Q: How does a binder hold on to an exposed strand, whose backbone needs hydrogen-bond partners and whose side chains mix charged and greasy groups? That is the problem at this site on the catalytic subunit of bacterial molybdopterin synthase.

The target is: MIEITKKPISVDKVIGSVKSDGSGCVVTYIGLIRNNSQGRPVLTVEYEDSEGNAKNTLQDIADEAGRRWQIENIALSHRIGILKVGEINLIVAVASAHRKEGFAACQYAIDRFKQSLPTRKTESYQEIILLKDSKV

The starting minibinder, of 93 residues, is: MKVKEGEDWYLFVLDFEGAKSKEAVLEELRREMKEVEKISLEFLSKKSIEEIKRILEKHVREGGVIEITILIERLKNGTVEVTLHIVMIFKNQ

Backbone model:
Amino acid sequence: MIEITKKPISVDKVIGSVKSDGSGCVVTYIGLIRNNSQGRPVLTVEYEDSEGNAKNTLQDIADEAGRRWQIENIALSHRIGILKVGEINLIVAVASAHRKEGFAACQYAIDRFKQSLPTRKTESYQEIILLKDSKV
Amino acid sequence: MKVKEGEDWYLFVLDFEGAKSKEAVLEELRREMKEVEKISLEFLSKKSIEEIKRILEKHVREGGVIEITILIERLKNGTVEVTLHIVMIFKNQ
């Protein structure tokens, strides 16, 4: 399952998409929006598929992970649009017979996603200033 | 720059999308802040507006700023609340 979606990602759907009778485990990464980036308090993060090729980039990552390791299945689901702190931006799920190849493929997919940056990312920050300053 | 207003508030939206450098953003910010100052003197002293300018310029000098929103609201108790909303493009680290 390779998914680009504007809707909240279903963890159960992603994990369910990779399960098989040959799998001994599912290794999962859940990428969240943190409240801090580079020392600034994050309000929101926006992801845009401005070039329209984000899904193809995720598919390429998945295909390479399957070539490098003997895994049963891999899924990548990436949420785009405006996300708040605590929301899921990415799920990677890898089903494999044994945990070593599952962890390795999952780590590879995460690293490739962050390296490729298949979507344009912007972060917004907010500051509030209270002034007892009335114009006379 | 886009300006909206109500009885006790002003909203300024400064758009820097497509700017060639952070120096270009800073120059544009300074230019736009002249108009913000002229309008905001209804609610704020020049000293307070200079403080807002200083804060915004600090963010712009750090790079990646593509939009600034300034909301100035006069509260019932005479306090003026200034909300700065700053949007930055993410850079690979």

A: It lays its own fourth strand alongside. Binder V80, V82, L84, I86, M88 and the loop residue F90 pair with the target backbone from L131 to K121, while binder E17 and E62 form salt bridges with target R120 and R40. All structures and binding outcomes here are computed, not measured. Each step is built on, and compared with, the best design so far, called the reference.

Q: The first step combines T79D and F90R. Binder T79, on strand 4, rests against target L130, and F90 against K121 and E123. Improvement or regression?

A: A predicted improvement, so both enter the reference. D79 lies against target K132. R90 keeps the old contacts and adds a salt bridge to target E123 and hydrogen bonds to Q38 and Y125, though it nears the positive R40. Neither substitution can be credited alone.

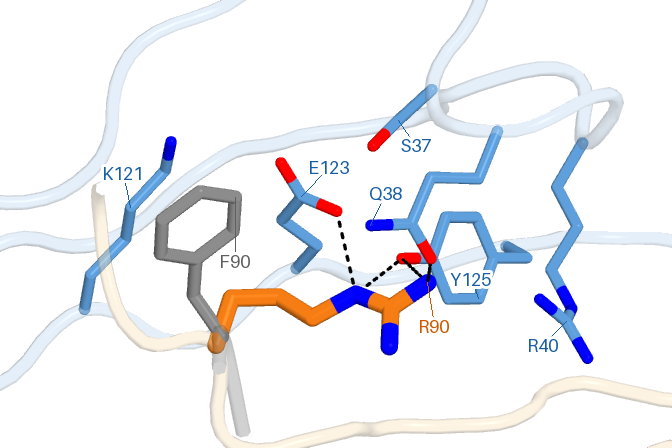
F90R near target Q38, R40, K121, E123 and Y125, with the old side chain gray, the new one orange and target residues blue. These views use one predicted model apiece and draw its polar contacts as dashes; the text follows the consensus of the predictions, so the two can differ.

Q: Binder E62, in helix 2, pairs with target R40, and D79 touches K132. Gain, loss or no change from E62V with D79S?

A: A large predicted loss. V62 still touches target R40 but cannot form the salt bridge, and S79 only grazes L130 to K132. Removing acids beside basic residues may explain it.

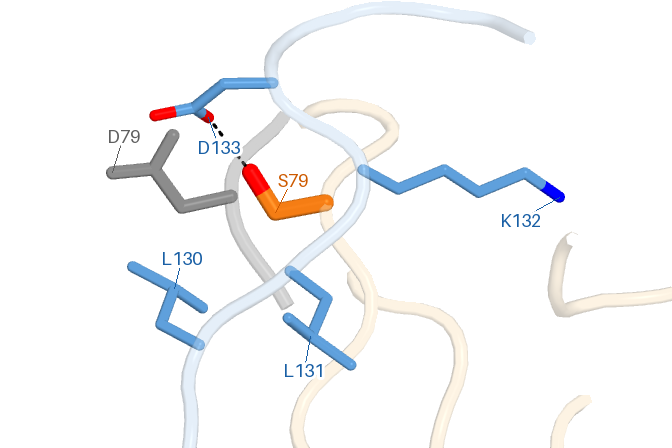
D79S beside target L130, L131, K132 and D133.

Q: On strand 4, binder M88 leans on target R40 and Y125, and I89 on R120. What would you expect from M88R with I89E?

A: Probably weaker binding, by the prediction. E89 gains a salt bridge to target R120, but R88 brings a positive charge close to R40, which may outweigh it.

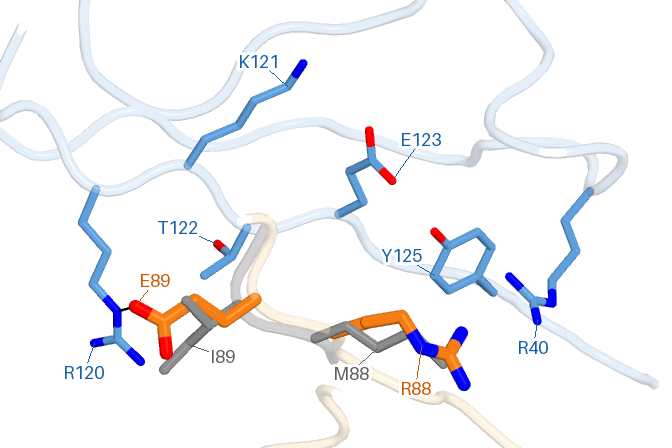
M88R and I89E with target R40, R120, T122 and Y125.

Q: Binder V80 pairs with the backbone of target L131. Does V80T enhance binding?

A: No, predicted binding is diminished. The backbone bond survives, while binder H85 loses its contact with target S124. Threonine is shaped like valine, so its polar hydroxyl may be the difficulty.

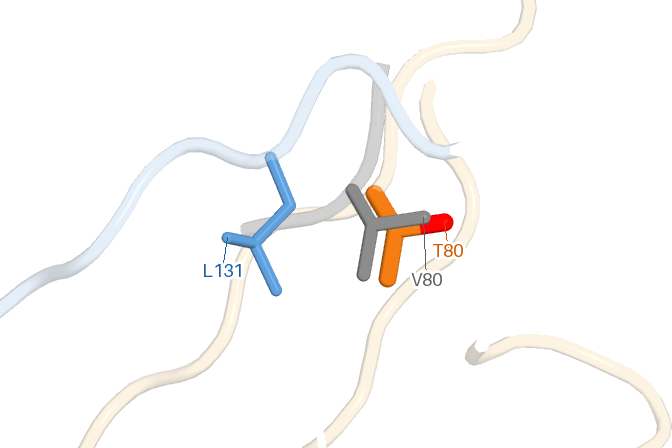
V80T opposite target L131.

Q: Is D79L with M88E a gain-of-affinity pair? Binder D79 meets target K132, and M88 meets R40 and Y125.

A: No, it reduces computed affinity. L79 still touches target K132. E88 forms a salt bridge with target R40, but binder E62 loses its own, so the new pairing may merely replace the old.

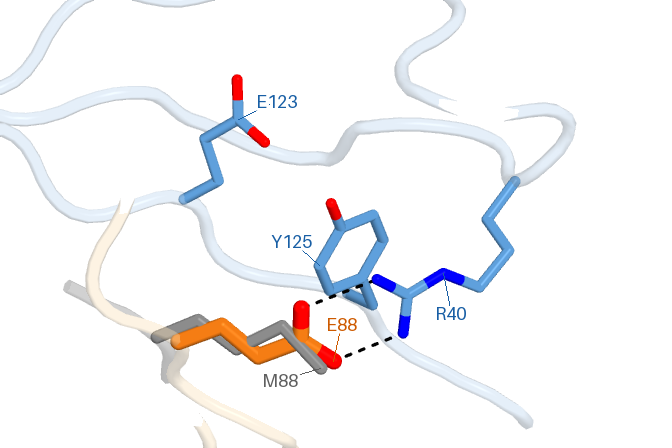
M88E among target R40, E123 and Y125.

Q: Binder N92, in a loop, touches target K114 and L117 and hydrogen-bonds to K121. How does N92D affect recognition?

A: Modelled recognition looks essentially the same, and the reference keeps N92. D92 only brushes target K121, suggesting that the old contacts contribute little.

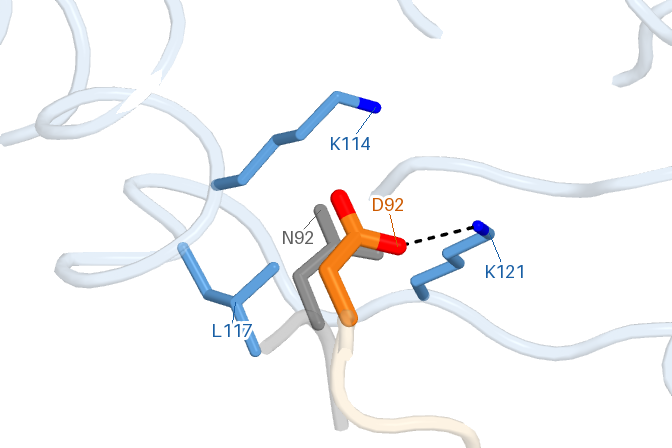
N92D with target K114, L117 and K121.

Q: Binder V82 pairs with the backbone of target I129. Is V82W an improvement or a regression?

A: A large predicted regression, with no reliable bound arrangement emerging. Tryptophan may be too bulky for the paired strands, though there are no contacts to confirm this.

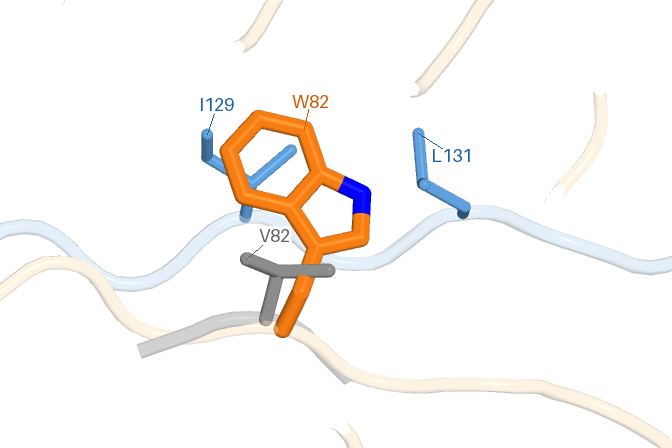
V82W laid onto the earlier design's pose, near target I129 and L131.

Q: Gain, loss or no change from M88W, where the binder's methionine lies on target R40 and Y125?

A: A predicted gain, and W88 joins the reference. It spreads over target R40, V42, E123, S124 and Y125 and adds a hydrogen bond to E123. Binder H59, E62 and G63 also gain hydrogen bonds with target R40 that involve backbone atoms. The broad ring probably covers this patch more fully than methionine can.

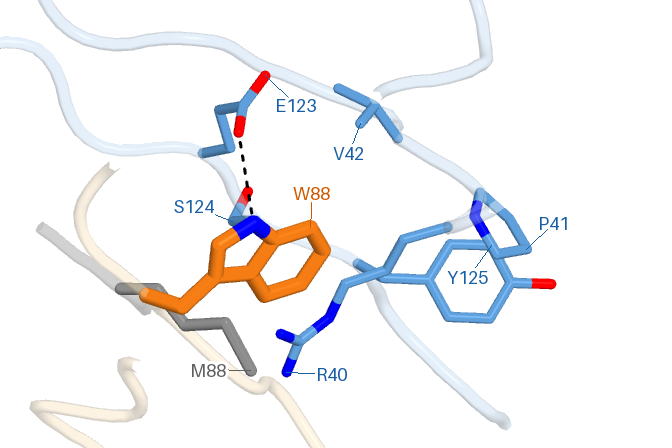
M88W with target R40, V42, E123, S124 and Y125.

Q: Binder W88 covers that patch, and R90 now bonds to target S37 and E123. What should W88R with R90F do?

A: It is expected to weaken binding greatly. R88 hydrogen-bonds to target Q38, but gives up V42 and S124 and sits near the like-charged R40. F90 lies against target K121 and E123. Losing the tryptophan is a plausible cause, but this step cannot separate the two substitutions.

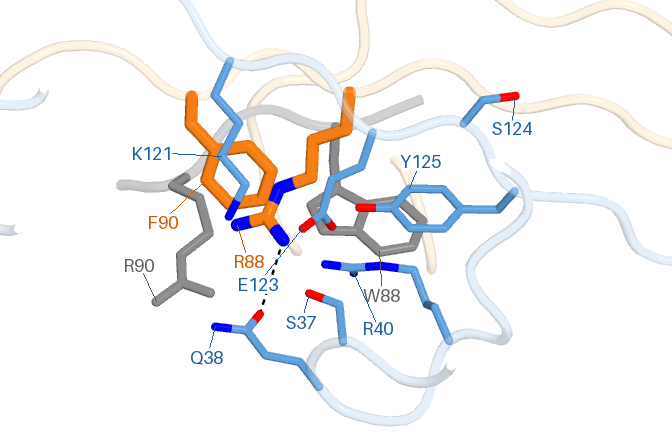
W88R and R90F with target Q38, R40, K121, E123 and Y125.

Q: Binder L44, in a loop, only skims target L131 and V136. Is binding enhanced by L44V?

A: No, it is sharply diminished in the prediction. V44 has no lasting target contact, and binder H59, E62 and G63 lose their backbone-mediated bonds to target R40. Leucine may support the binder's own shape; its direct contacts explain little.

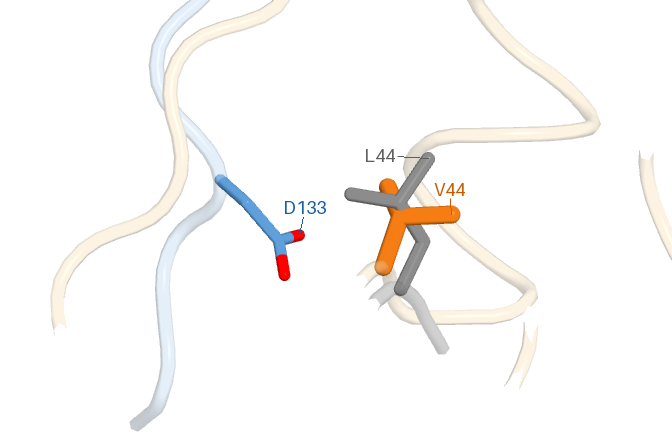
L44V near target D133, with the old binder laid onto the new pose.

Q: Binder I66, on strand 3, lightly touches target R120 and T122. Is I66T a gain-of-affinity substitution?

A: No, computed affinity falls steeply. T66 makes no persistent contact, and the binder shifts, gaining contacts with target D133 but losing the bridge from its E17 to R120 and hydrogen bonds to R40. A hydrophobic residue here may brace the binding face.

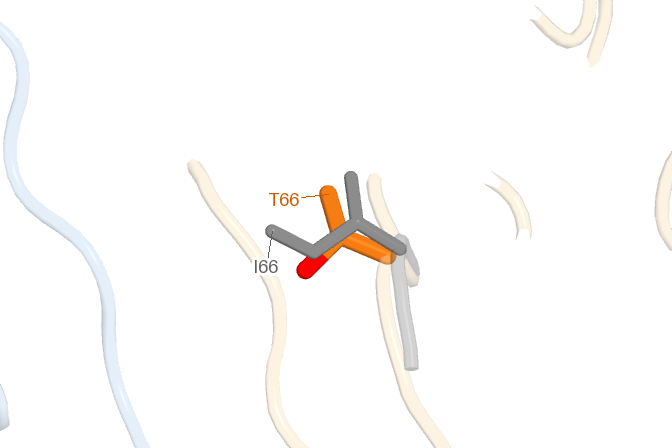
I66T, with the old binder laid onto the new pose.

Q: What does W88Q do to recognition, given the ring's contacts with target R40, V42 and E123 to Y125?

A: Predicted recognition suffers badly. Q88 makes only a backbone pairing, now with target Y125, and the neighbouring backbone-mediated bonds to R40 disappear. As with arginine and glutamate, a flexible polar chain seems a poor match for this patch.

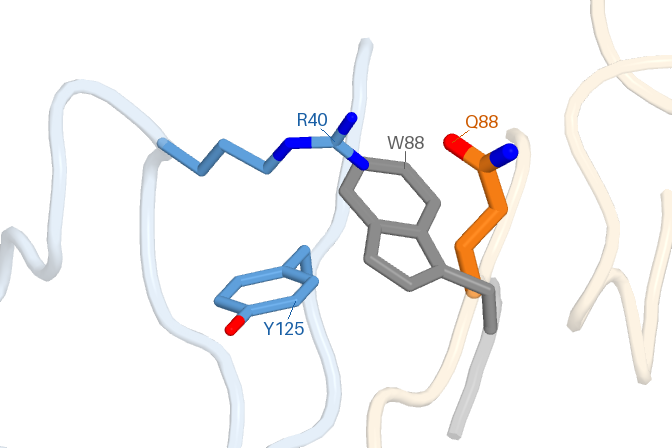
W88Q near target R40 and Y125, with the old binder laid onto the new pose.

Q: Binder L75, on strand 3, just reaches target L130. Improvement or regression from L75G?

A: Neither; it is predicted to perform on par, and L75 stays. G75 has no regular target contact, so that glancing touch appears dispensable.

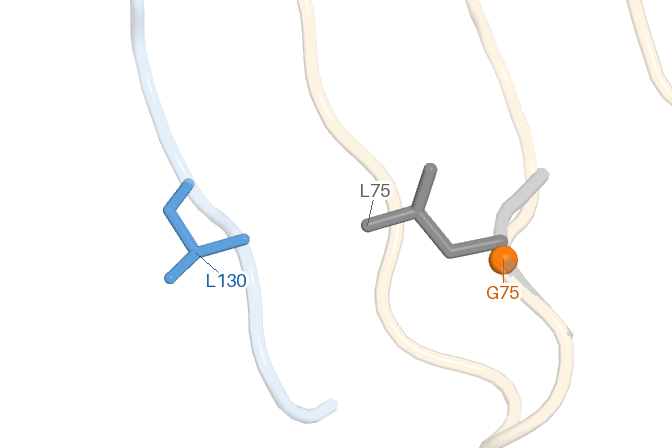
L75G near target L130.

Q: Binder K91 is a loop residue without a settled partner on the target. Gain, loss or no change from K91T?

A: A large computed loss. T91 touches target R120 and hydrogen-bonds to T122, but the binder shifts, losing its E17 salt bridge to R120 and hydrogen bonds to R40. The new contacts may favor a poorer overall placement.

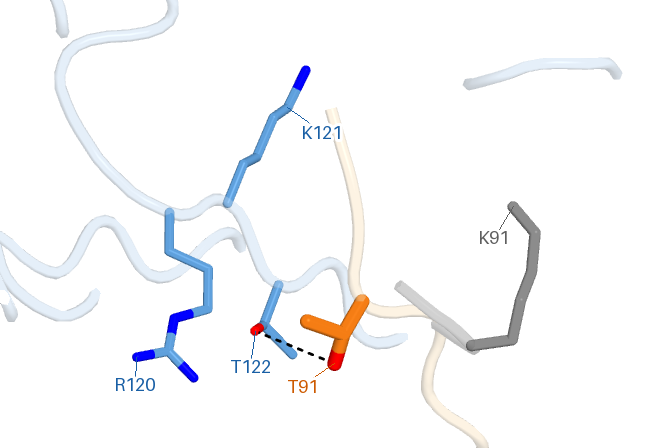
K91T near target R120, K121 and T122, with the old binder laid onto the new pose.

Q: Binder H85, on strand 4, touches and hydrogen-bonds to target S124. What would you expect of H85V?

A: Much weaker predicted binding, with no dependable placement of the binder. Valine suits strands but has no side-chain group for that hydrogen bond, which may be part of the reason.

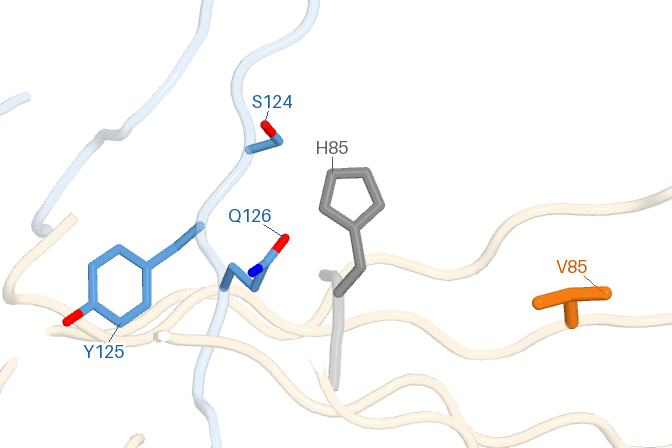
H85V laid onto the earlier design's pose, near target S124, Y125 and Q126.

Q: Binder R90 touches target K121, hydrogen-bonds to S37 and forms a salt bridge with E123. Does R90F alone enhance binding?

A: Yes, predicted binding is enhanced, and F90 returns to the reference. It rests on target K121 and E123 and regains the backbone pairing with K121, while binder K91 and N92 gain hydrogen bonds to target Q38 and K114. Beside W88, this arrangement seems worth more than the salt bridge. It also points to W88R as the harmful half of the earlier pair.

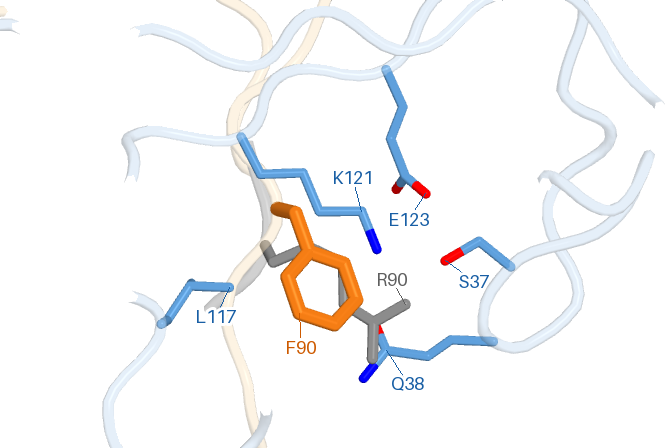
R90F with target S37, Q38, L117, K121 and E123.

Q: Which design ranks best overall?

A: This reference, which carries T79D and M88W and is predicted to bind far better than the start: MKVKEGEDWYLFVLDFEGAKSKEAVLEELRREMKEVEKISLEFLSKKSIEEIKRILEKHVREGGVIEITILIERLKNGDVEVTLHIVWIFKNQ

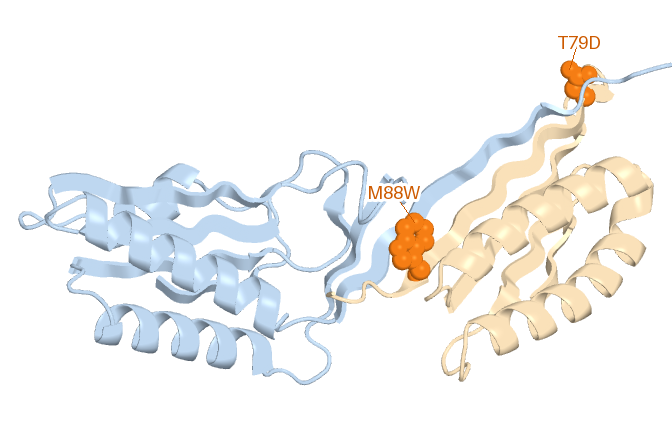
The whole final complex, with the target pale blue, the binder pale orange and side chains that differ from the start as orange spheres.

Q: What does this target want from a binder?

A: The predictions favor a strand paired with target K121 to L131, with valine at binder positions 80 and 82, histidine at 85, a broad aromatic ring at 88 and, alongside that tryptophan, phenylalanine at 90. The best design also sets acids at binder 17, 62 and 79 against target R120, R40 and K132, although no step tests one alone.

On the binder, the predictions disfavor polar or charged chains at 88, a hydroxyl at 80 and great bulk at 82. They also favor keeping L44, I66 and K91, whose importance is easy to miss from their sparse contact with the target.